Designing a minibinder against a Haloferax blue copper domain protein

A tryptophan on a helix stood out at this site, where most other residues lay in loops rich in phenylalanine and proline, with several arginines among them. The target was a blue (type 1) copper domain-containing protein from Haloferax, possibly a single domain of it, and the binder was a helical minibinder of 94 residues. Every structure and effect on binding described here came from computation, not experiment.

Target sequence: MSSPKQNSPSFAPTNWRASFEVTADSENVDPRFGYVQTAAEAQGGNEPPVEPDHTIQLNIQPRENVEIPEFFFEPTGLHIEPGDTVKFNVATPHHNINAYHPRFGYRQRVPEETPPYSSPVLTAGDAWYYTFETEGVHDITCAPHELFGMVGRIVVGSATGPGANPVGEAPGGERARPPEFTAGTVLSDPALAPEKIVEKGSVSWSDVAAENKKLLLAPVSGHE

Starting binder: MNLFRAFGDIVSDLIVNGKNDKESVEEAYEEIEEAANEALADEEYEELREEILEKFREALENYGEPADIFEQITSAAQIMFSPRVLLVKDDVLQ

Each candidate was made from the best design so far, called the current lead, and compared with it. All changes were to the binder.

Candidate 1. Pro83, in the binder's fifth helix, was changed to Gln. The proline had rested against the target's Ser19 and Phe20. The change was predicted to weaken binding greatly, and the starting design remained the current lead. No reliable placement of the binder emerged. A flexible, polar glutamine was probably a poor substitute for a compact ring that both fixed the backbone and lay against an aromatic side chain.

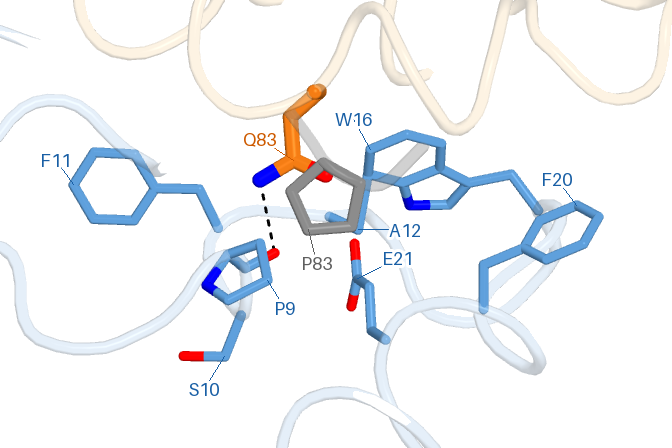
Pro83 to Gln near the target's Phe11, Trp16 and Phe20, with the old side chain gray, the new one orange and target residues blue. The close-ups each come from a single predicted structure, whose polar contacts are dashed; the text goes by what most predictions agree on, which may be fewer bonds.

Candidate 2. Arg5 became Ala, Glu50 became Lys and Leu87 became Asn. Arg5, in the first helix, had pressed against the target's like-charged Arg177, Leu87 in the fifth had touched the target's Phe33, and Glu50 in the third had no lasting contact. The predicted effect was an increase in binding, and this became the current lead. Ala5 only grazed Arg177, while Asn87 kept the Phe33 contact and hydrogen-bonded to the target's Ser19 backbone. Lys50 stayed clear of the target. Relief of charge repulsion and the new hydrogen bond were both plausible causes, but neither was tested alone.

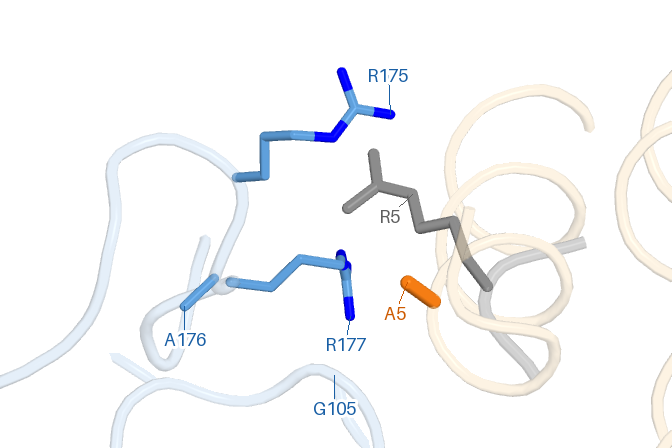
Arg5 to Ala beside the target's Gly105, Arg175 and Arg177.

Candidate 3. Phe7 and Glu71 both became Leu. Phe7, in the first helix, had brushed the target's Ala143, and Glu71, in the fourth, had no steady partner. The pair tended to worsen modelled binding and was dropped. Leu71 reached the target's Ile68 and Phe148, but Leu7 made no stable contact, the binder shifted, and its Asn2 lost a hydrogen bond to the target's Arg103 backbone. The new hydrophobic packing apparently did not repay what was disturbed.

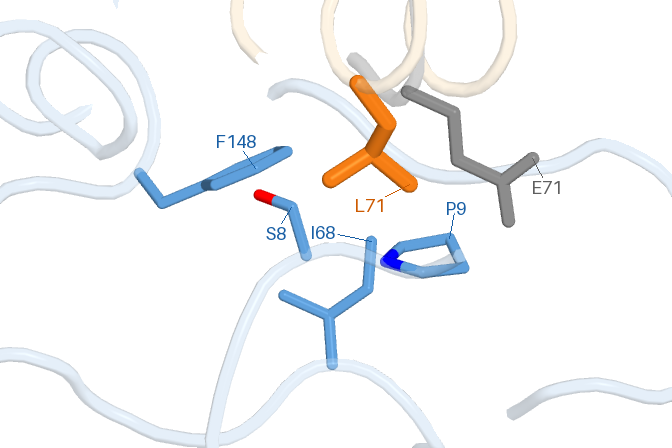
Glu71 to Leu near the target's Ile68 and Phe148, with the old binder laid onto the new pose.

Candidate 4. Pro83 was changed to Leu. In the current lead, this proline nestled among the target's Pro13, Trp16, Ser19 and Phe20. After the change, the binder was predicted to bind far more loosely, so the lead was kept. The complex had no dependable arrangement. Since leucine is nonpolar, glutamine's polarity could not be the whole explanation at this position, and proline's shape or rigidity seemed to matter.

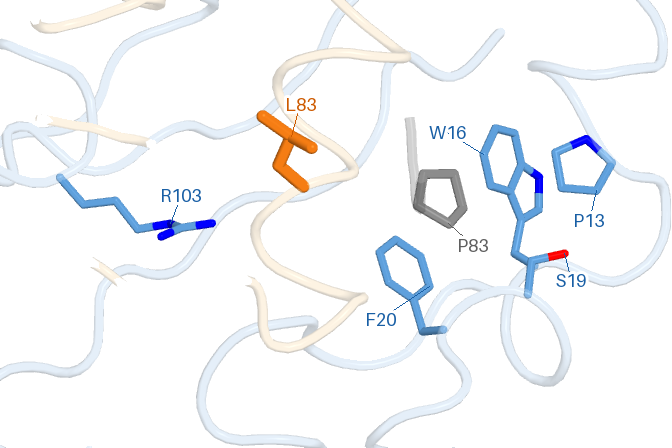
Pro83 to Leu, laid onto the earlier pose, among the target's Pro13, Trp16, Ser19 and Phe20.

Candidate 5. Pro83 to Leu was paired with Leu93 to Met. The proline had occupied the patch around the target's Trp16, while Leu93, in the binder's tail, had only skimmed the target's Arg103. The variant's predicted engagement with the target faded sharply, and it was discarded. Again the binder could not be placed with confidence. Leu83 alone had done the same, so this said little about Met93 except that it offered no rescue.

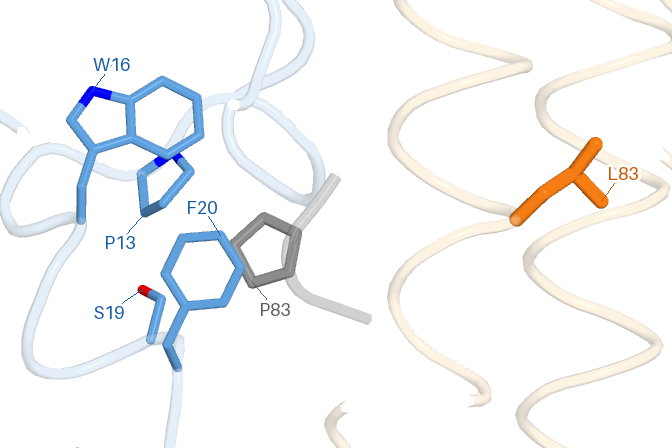
Pro83 to Leu on the earlier pose, with the target's Pro13, Trp16, Ser19 and Phe20.

Candidate 6. Ala5 was changed to Asn. The alanine had lightly touched the target's Phe104, Gly105 and Arg177. What this did to predicted binding was weaken it greatly, and Ala5 stayed. Asn5 hydrogen-bonded to the target's Arg175 backbone, but distant contacts disappeared, including binder Pro83 with target Ser19 and binder Leu86 with target Phe20. A larger side chain here may have disturbed the seating of the whole binder, which would also fit the earlier gain when Arg5 was removed.

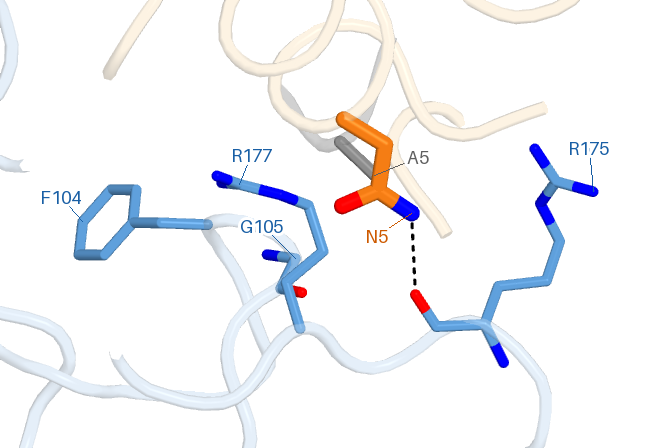
Ala5 to Asn near the target's Phe104, Gly105, Arg175 and Arg177.

Candidate 7. Asp21 became Asn, Ala77 became Gly and Asp90 became Ser. Asp21, in a loop, had no steady contact, Ala77 in the fourth helix had sat on the target's Pro144, and Asp90 in the tail had formed salt bridges with the target's Arg32 and Arg103. The computed effect was a decrease in binding, and the lead stood. Asn21 remained unengaged, Gly77 hardly reached Pro144, and Ser90 merely brushed Arg103. Losing the charge pairing and the alanine's methyl group could each have contributed, as could glycine's tendency to loosen a helix.

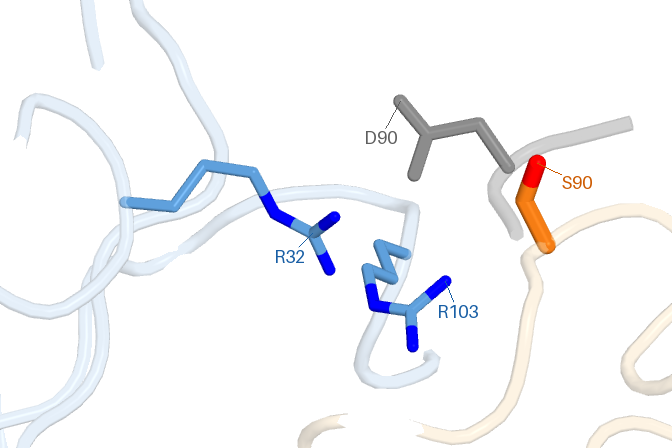
Asp90 to Ser beside the target's Arg32 and Arg103.

Candidate 8. Pro83, lying against the target's Pro13, Trp16, Ser19 and Phe20, was changed to Val. This substitution worsened modelled binding severely and was rejected. No trustworthy pose was found. Valine is nonpolar and close to proline in size, which suggested that the ring itself was needed, perhaps to shape the start of the fifth helix.

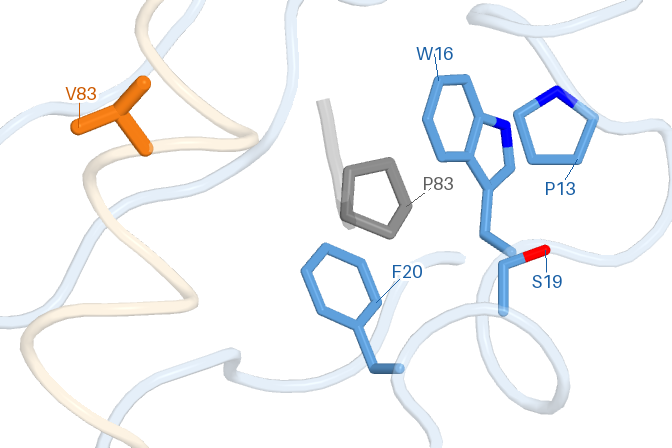
Pro83 to Val, laid onto the earlier pose, facing the target's Pro13, Trp16, Ser19 and Phe20.

Candidate 9. Gln72, in the fourth helix, was changed to Leu. The glutamine had no regular contact with the target. Afterward, the binder was predicted to bind tighter, and it became the current lead. Leu72 did not touch the target either. Elsewhere, binder Asn2 gained a hydrogen bond to the target's Pro102 backbone, binder Phe70 reached target Pro69, and binder Ile15 traded target Phe148 for Leu147. The effect was presumably indirect, with leucine perhaps steadying a helix that carried much of the interface.

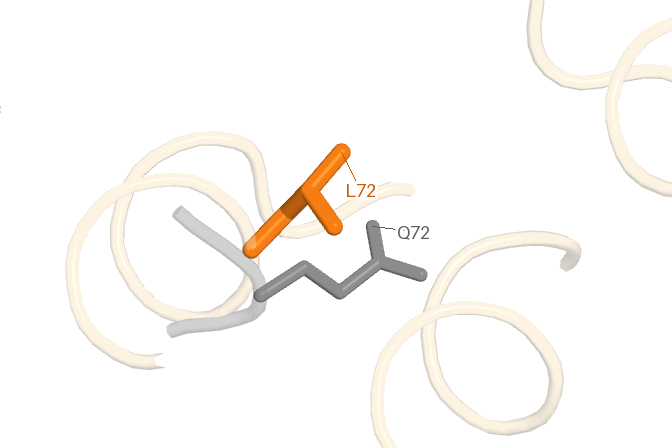
Gln72 to Leu, with no target residue close enough to be drawn.

Candidate 10. Ala6 in the first helix became Phe, and Pro66 in the third became Thr. Neither had been in steady contact with the target. This variant's predicted engagement intensified, and it took over as the current lead. Neither new side chain joined the interface, although binder Ile73 moved from target Phe148 to Leu147 and binder Asn87 gained contact with target Glu21. These contacts did not clearly explain the gain, and neither change could be credited separately.

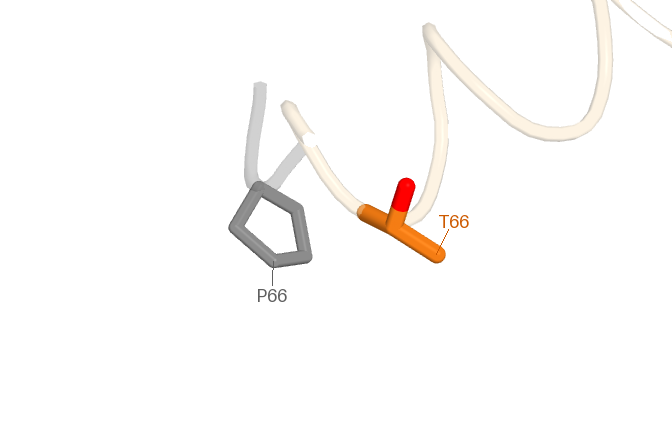
Pro66 to Thr, with no target residue near enough to appear.

Candidate 11. Val16 became Leu, Lys55 became Ile and Arg84 became Leu. Val16, in the first helix, had touched the target's Leu147, and Lys55, in the third, its Phe11. Arg84, in the fifth, had no steady partner in the lead. Together the changes weakened predicted binding greatly, and none was kept. Leu16 met the target's Phe181 and Leu217, Ile55 stayed on Phe11, and Leu84 touched the target's Ser19. The binder shifted, and its Ile15 also left Leu147. The longer Leu16 may have displaced the first helix, though it was not tested alone.

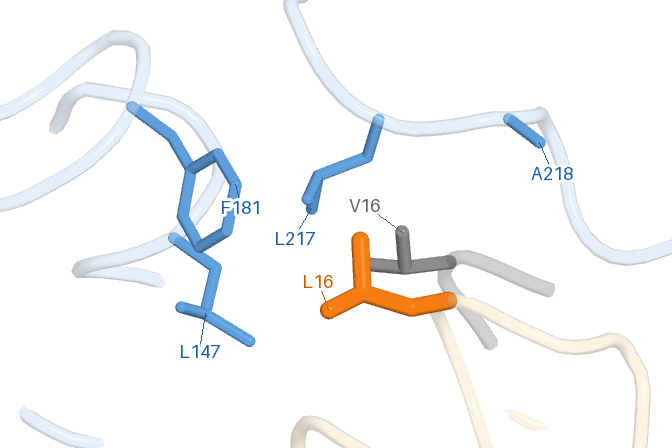
Val16 to Leu among the target's Leu147, Phe181, Leu217 and Ala218.

Candidate 12. Arg84 to Leu was made by itself, replacing an arginine with no lasting target contact. The predicted change in binding was essentially none, and the lead kept Arg84. Leu84 lay against the target's Pro9, Ser10 and Phe11, while binder Leu86 lost target Phe33, so gain and loss may have cancelled. This pointed to Leu16, Ile55 or the combination as the source of the previous candidate's decline.

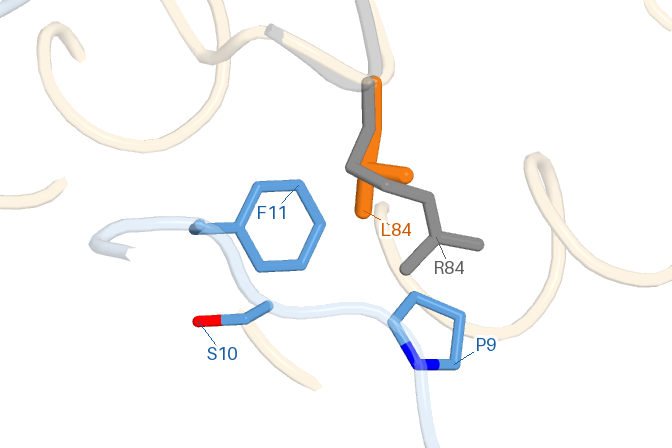
Arg84 to Leu next to the target's Pro9, Ser10 and Phe11.

Candidate 13. Glu51 became Val and Leu86 became Lys. Glu51, in the third helix, had leaned on the target's Phe11. Leu86, in the fifth, had fitted among the target's Phe20, Phe33, Phe104 and Ser118, its backbone hydrogen-bonded to Arg103. The pair made modelled binding far worse and was set aside. The binder adopted a different pose in which neither new residue held a contact. Putting a charge into an aromatic pocket was the likelier cause, although Val51 may have shared the blame.

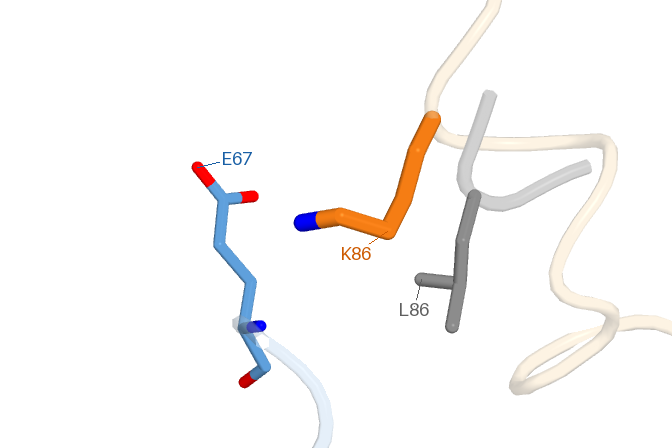
Leu86 to Lys, with the old binder laid onto the new pose and the target's Glu67 drawn.

Candidate 14. Ser82, in the link between the fourth and fifth helices, was changed to Val. The serine had touched the target's Phe11. With valine, the binder was expected to bind much more loosely, and Ser82 was retained. The modelling gave no convincing pose. A small serine just before a proline often caps a helix, a role for which branched, nonpolar valine would be poorly suited.

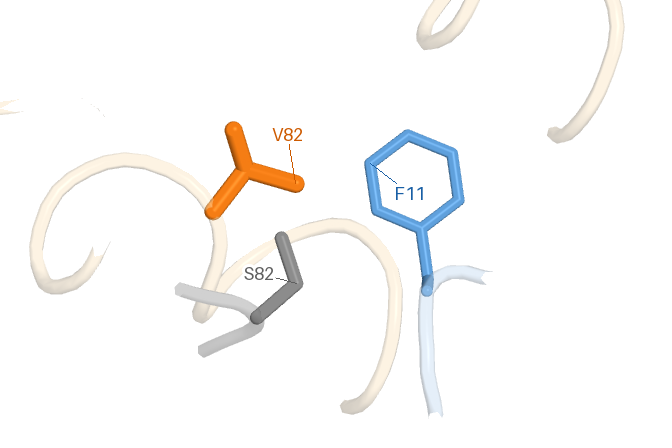
Ser82 to Val, laid onto the earlier pose, beside the target's Phe11.

Candidate 15. Gly8 became Ala and Gln78 became Phe. Gly8, in the first helix, had no steady contact, and Gln78, in the fourth, had rested on the target's Val121. Predicted engagement fell steeply, leaving the lead unchanged. Ala8 grazed the target's Arg177, and Phe78 touched its His94 and Val121. The binder shifted, however, with its Ser12 and Ile73 leaving target Leu147 and its Leu86 leaving target Phe20. Added bulk at either position may have pried it out of place.

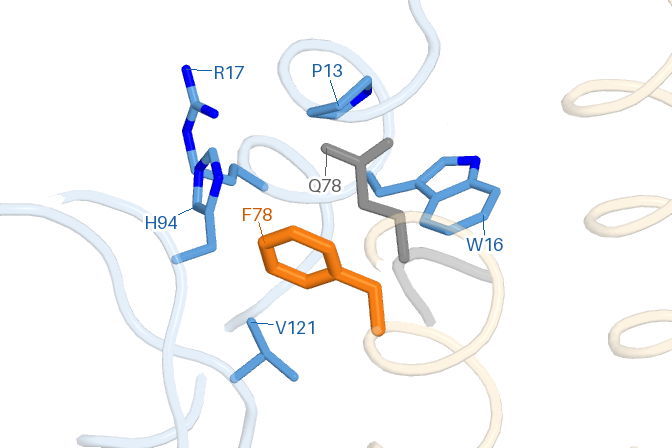
Gln78 to Phe near the target's Trp16, His94 and Val121.

Candidate 16. Glu51 became Met and Asp90 became Glu. Glu51 had touched the target's Phe11, and Asp90 had paired with its Arg32 and Arg103. The changes were predicted to weaken binding greatly and were not carried forward. Met51 lost Phe11, and Glu90 kept only a faint touch on Arg103, without either salt bridge. Although the two effects could not be separated, a negative charge alone seemed insufficient at position 90, where aspartate's shorter reach apparently suited the arginines.

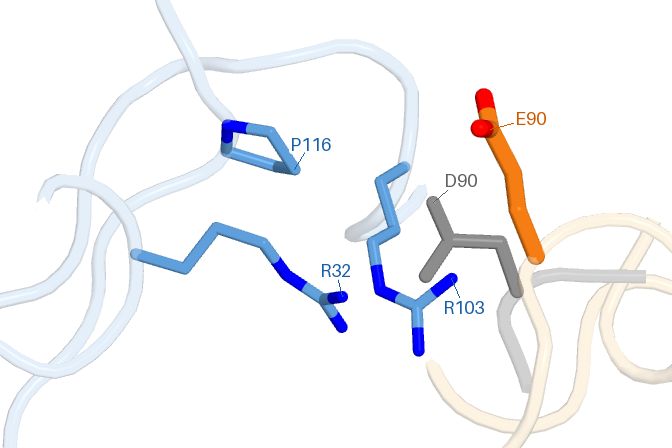
Asp90 to Glu near the target's Arg32, Arg103 and Pro116.

Candidate 17. Pro83 became Ile, Arg84 became Phe and Asp90 became Asn. Pro83 had filled the patch at the target's Trp16, Arg84 had no steady partner, and Asp90 had bridged the target's Arg32 and Arg103. The computed result was a large decrease in binding, and the lead held. The binder shifted, Ile83 and Asn90 lost their contacts, and Phe84 scarcely touched Arg103. Removing the proline could have been enough, given its other replacements, and removing the charge probably added to the loss.

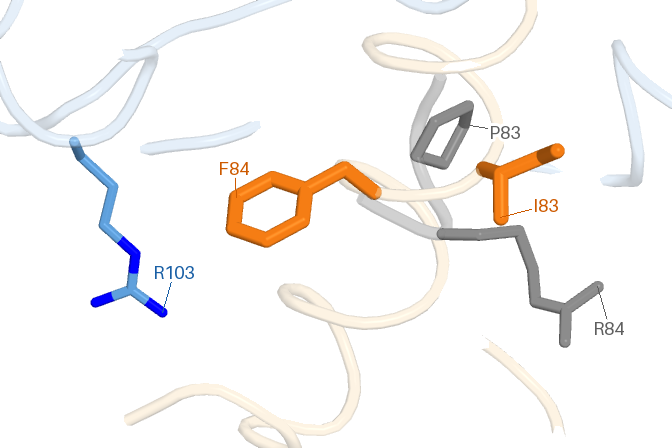
Pro83 to Ile and Arg84 to Phe near the target's Arg103, with the old binder laid onto the new pose.

The best design overall was candidate 10, which carried Arg5 to Ala, Ala6 to Phe, Glu50 to Lys, Pro66 to Thr, Gln72 to Leu and Leu87 to Asn. It was predicted to bind far better than the starting design, with a confidently modelled interface.

Final binder: MNLFAFFGDIVSDLIVNGKNDKESVEEAYEEIEEAANEALADEEYEELRKEILEKFREALENYGETADIFELITSAAQIMFSPRVLNVKDDVLQ

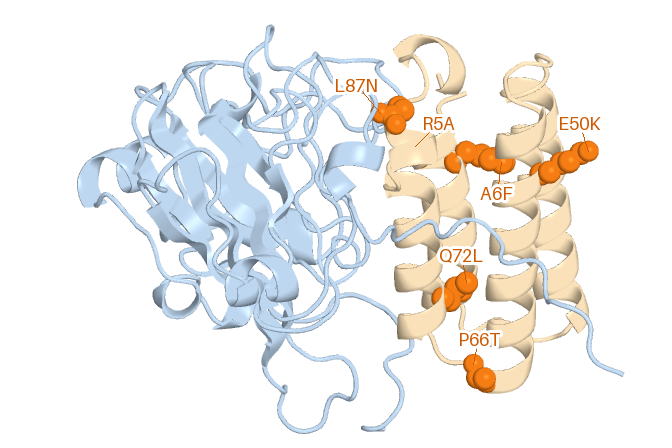
The whole final complex, with the target pale blue, the binder pale orange and side chains that differ from the start shown as orange spheres.

The predictions favored a binder that kept Pro83 against the target's Pro13, Trp16, Ser19 and Phe20, with a small Ser82 before it. They also favored nonpolar Leu86 among the target's phenylalanines, Asn87 hydrogen-bonding to the backbone of target Ser19 and Glu21, and a short acidic Asp90 between target Arg32 and Arg103, though the evidence for these came from combined changes. Binder Asn2, Leu86 and Val88 added hydrogen bonds involving backbone atoms at Arg103.

The fourth helix supplied largely nonpolar packing, with Phe70 on the target's Ile68, Phe71 and Phe148, Ile73 and Ala77 on its Pro144, and Phe81 on its Asn98, Phe104 and Ala143. In the first helix, the predictions favored a small Ala5 and an acidic Asp9 beside the target's Arg177, with Ile15 and Val16 on its Leu147. They argued against replacing Pro83 or Ser82, enlarging position 5, placing a charge at position 86, or adding bulk at the interface merely to gain contacts, since several predicted gains came instead from residues that did not touch the target.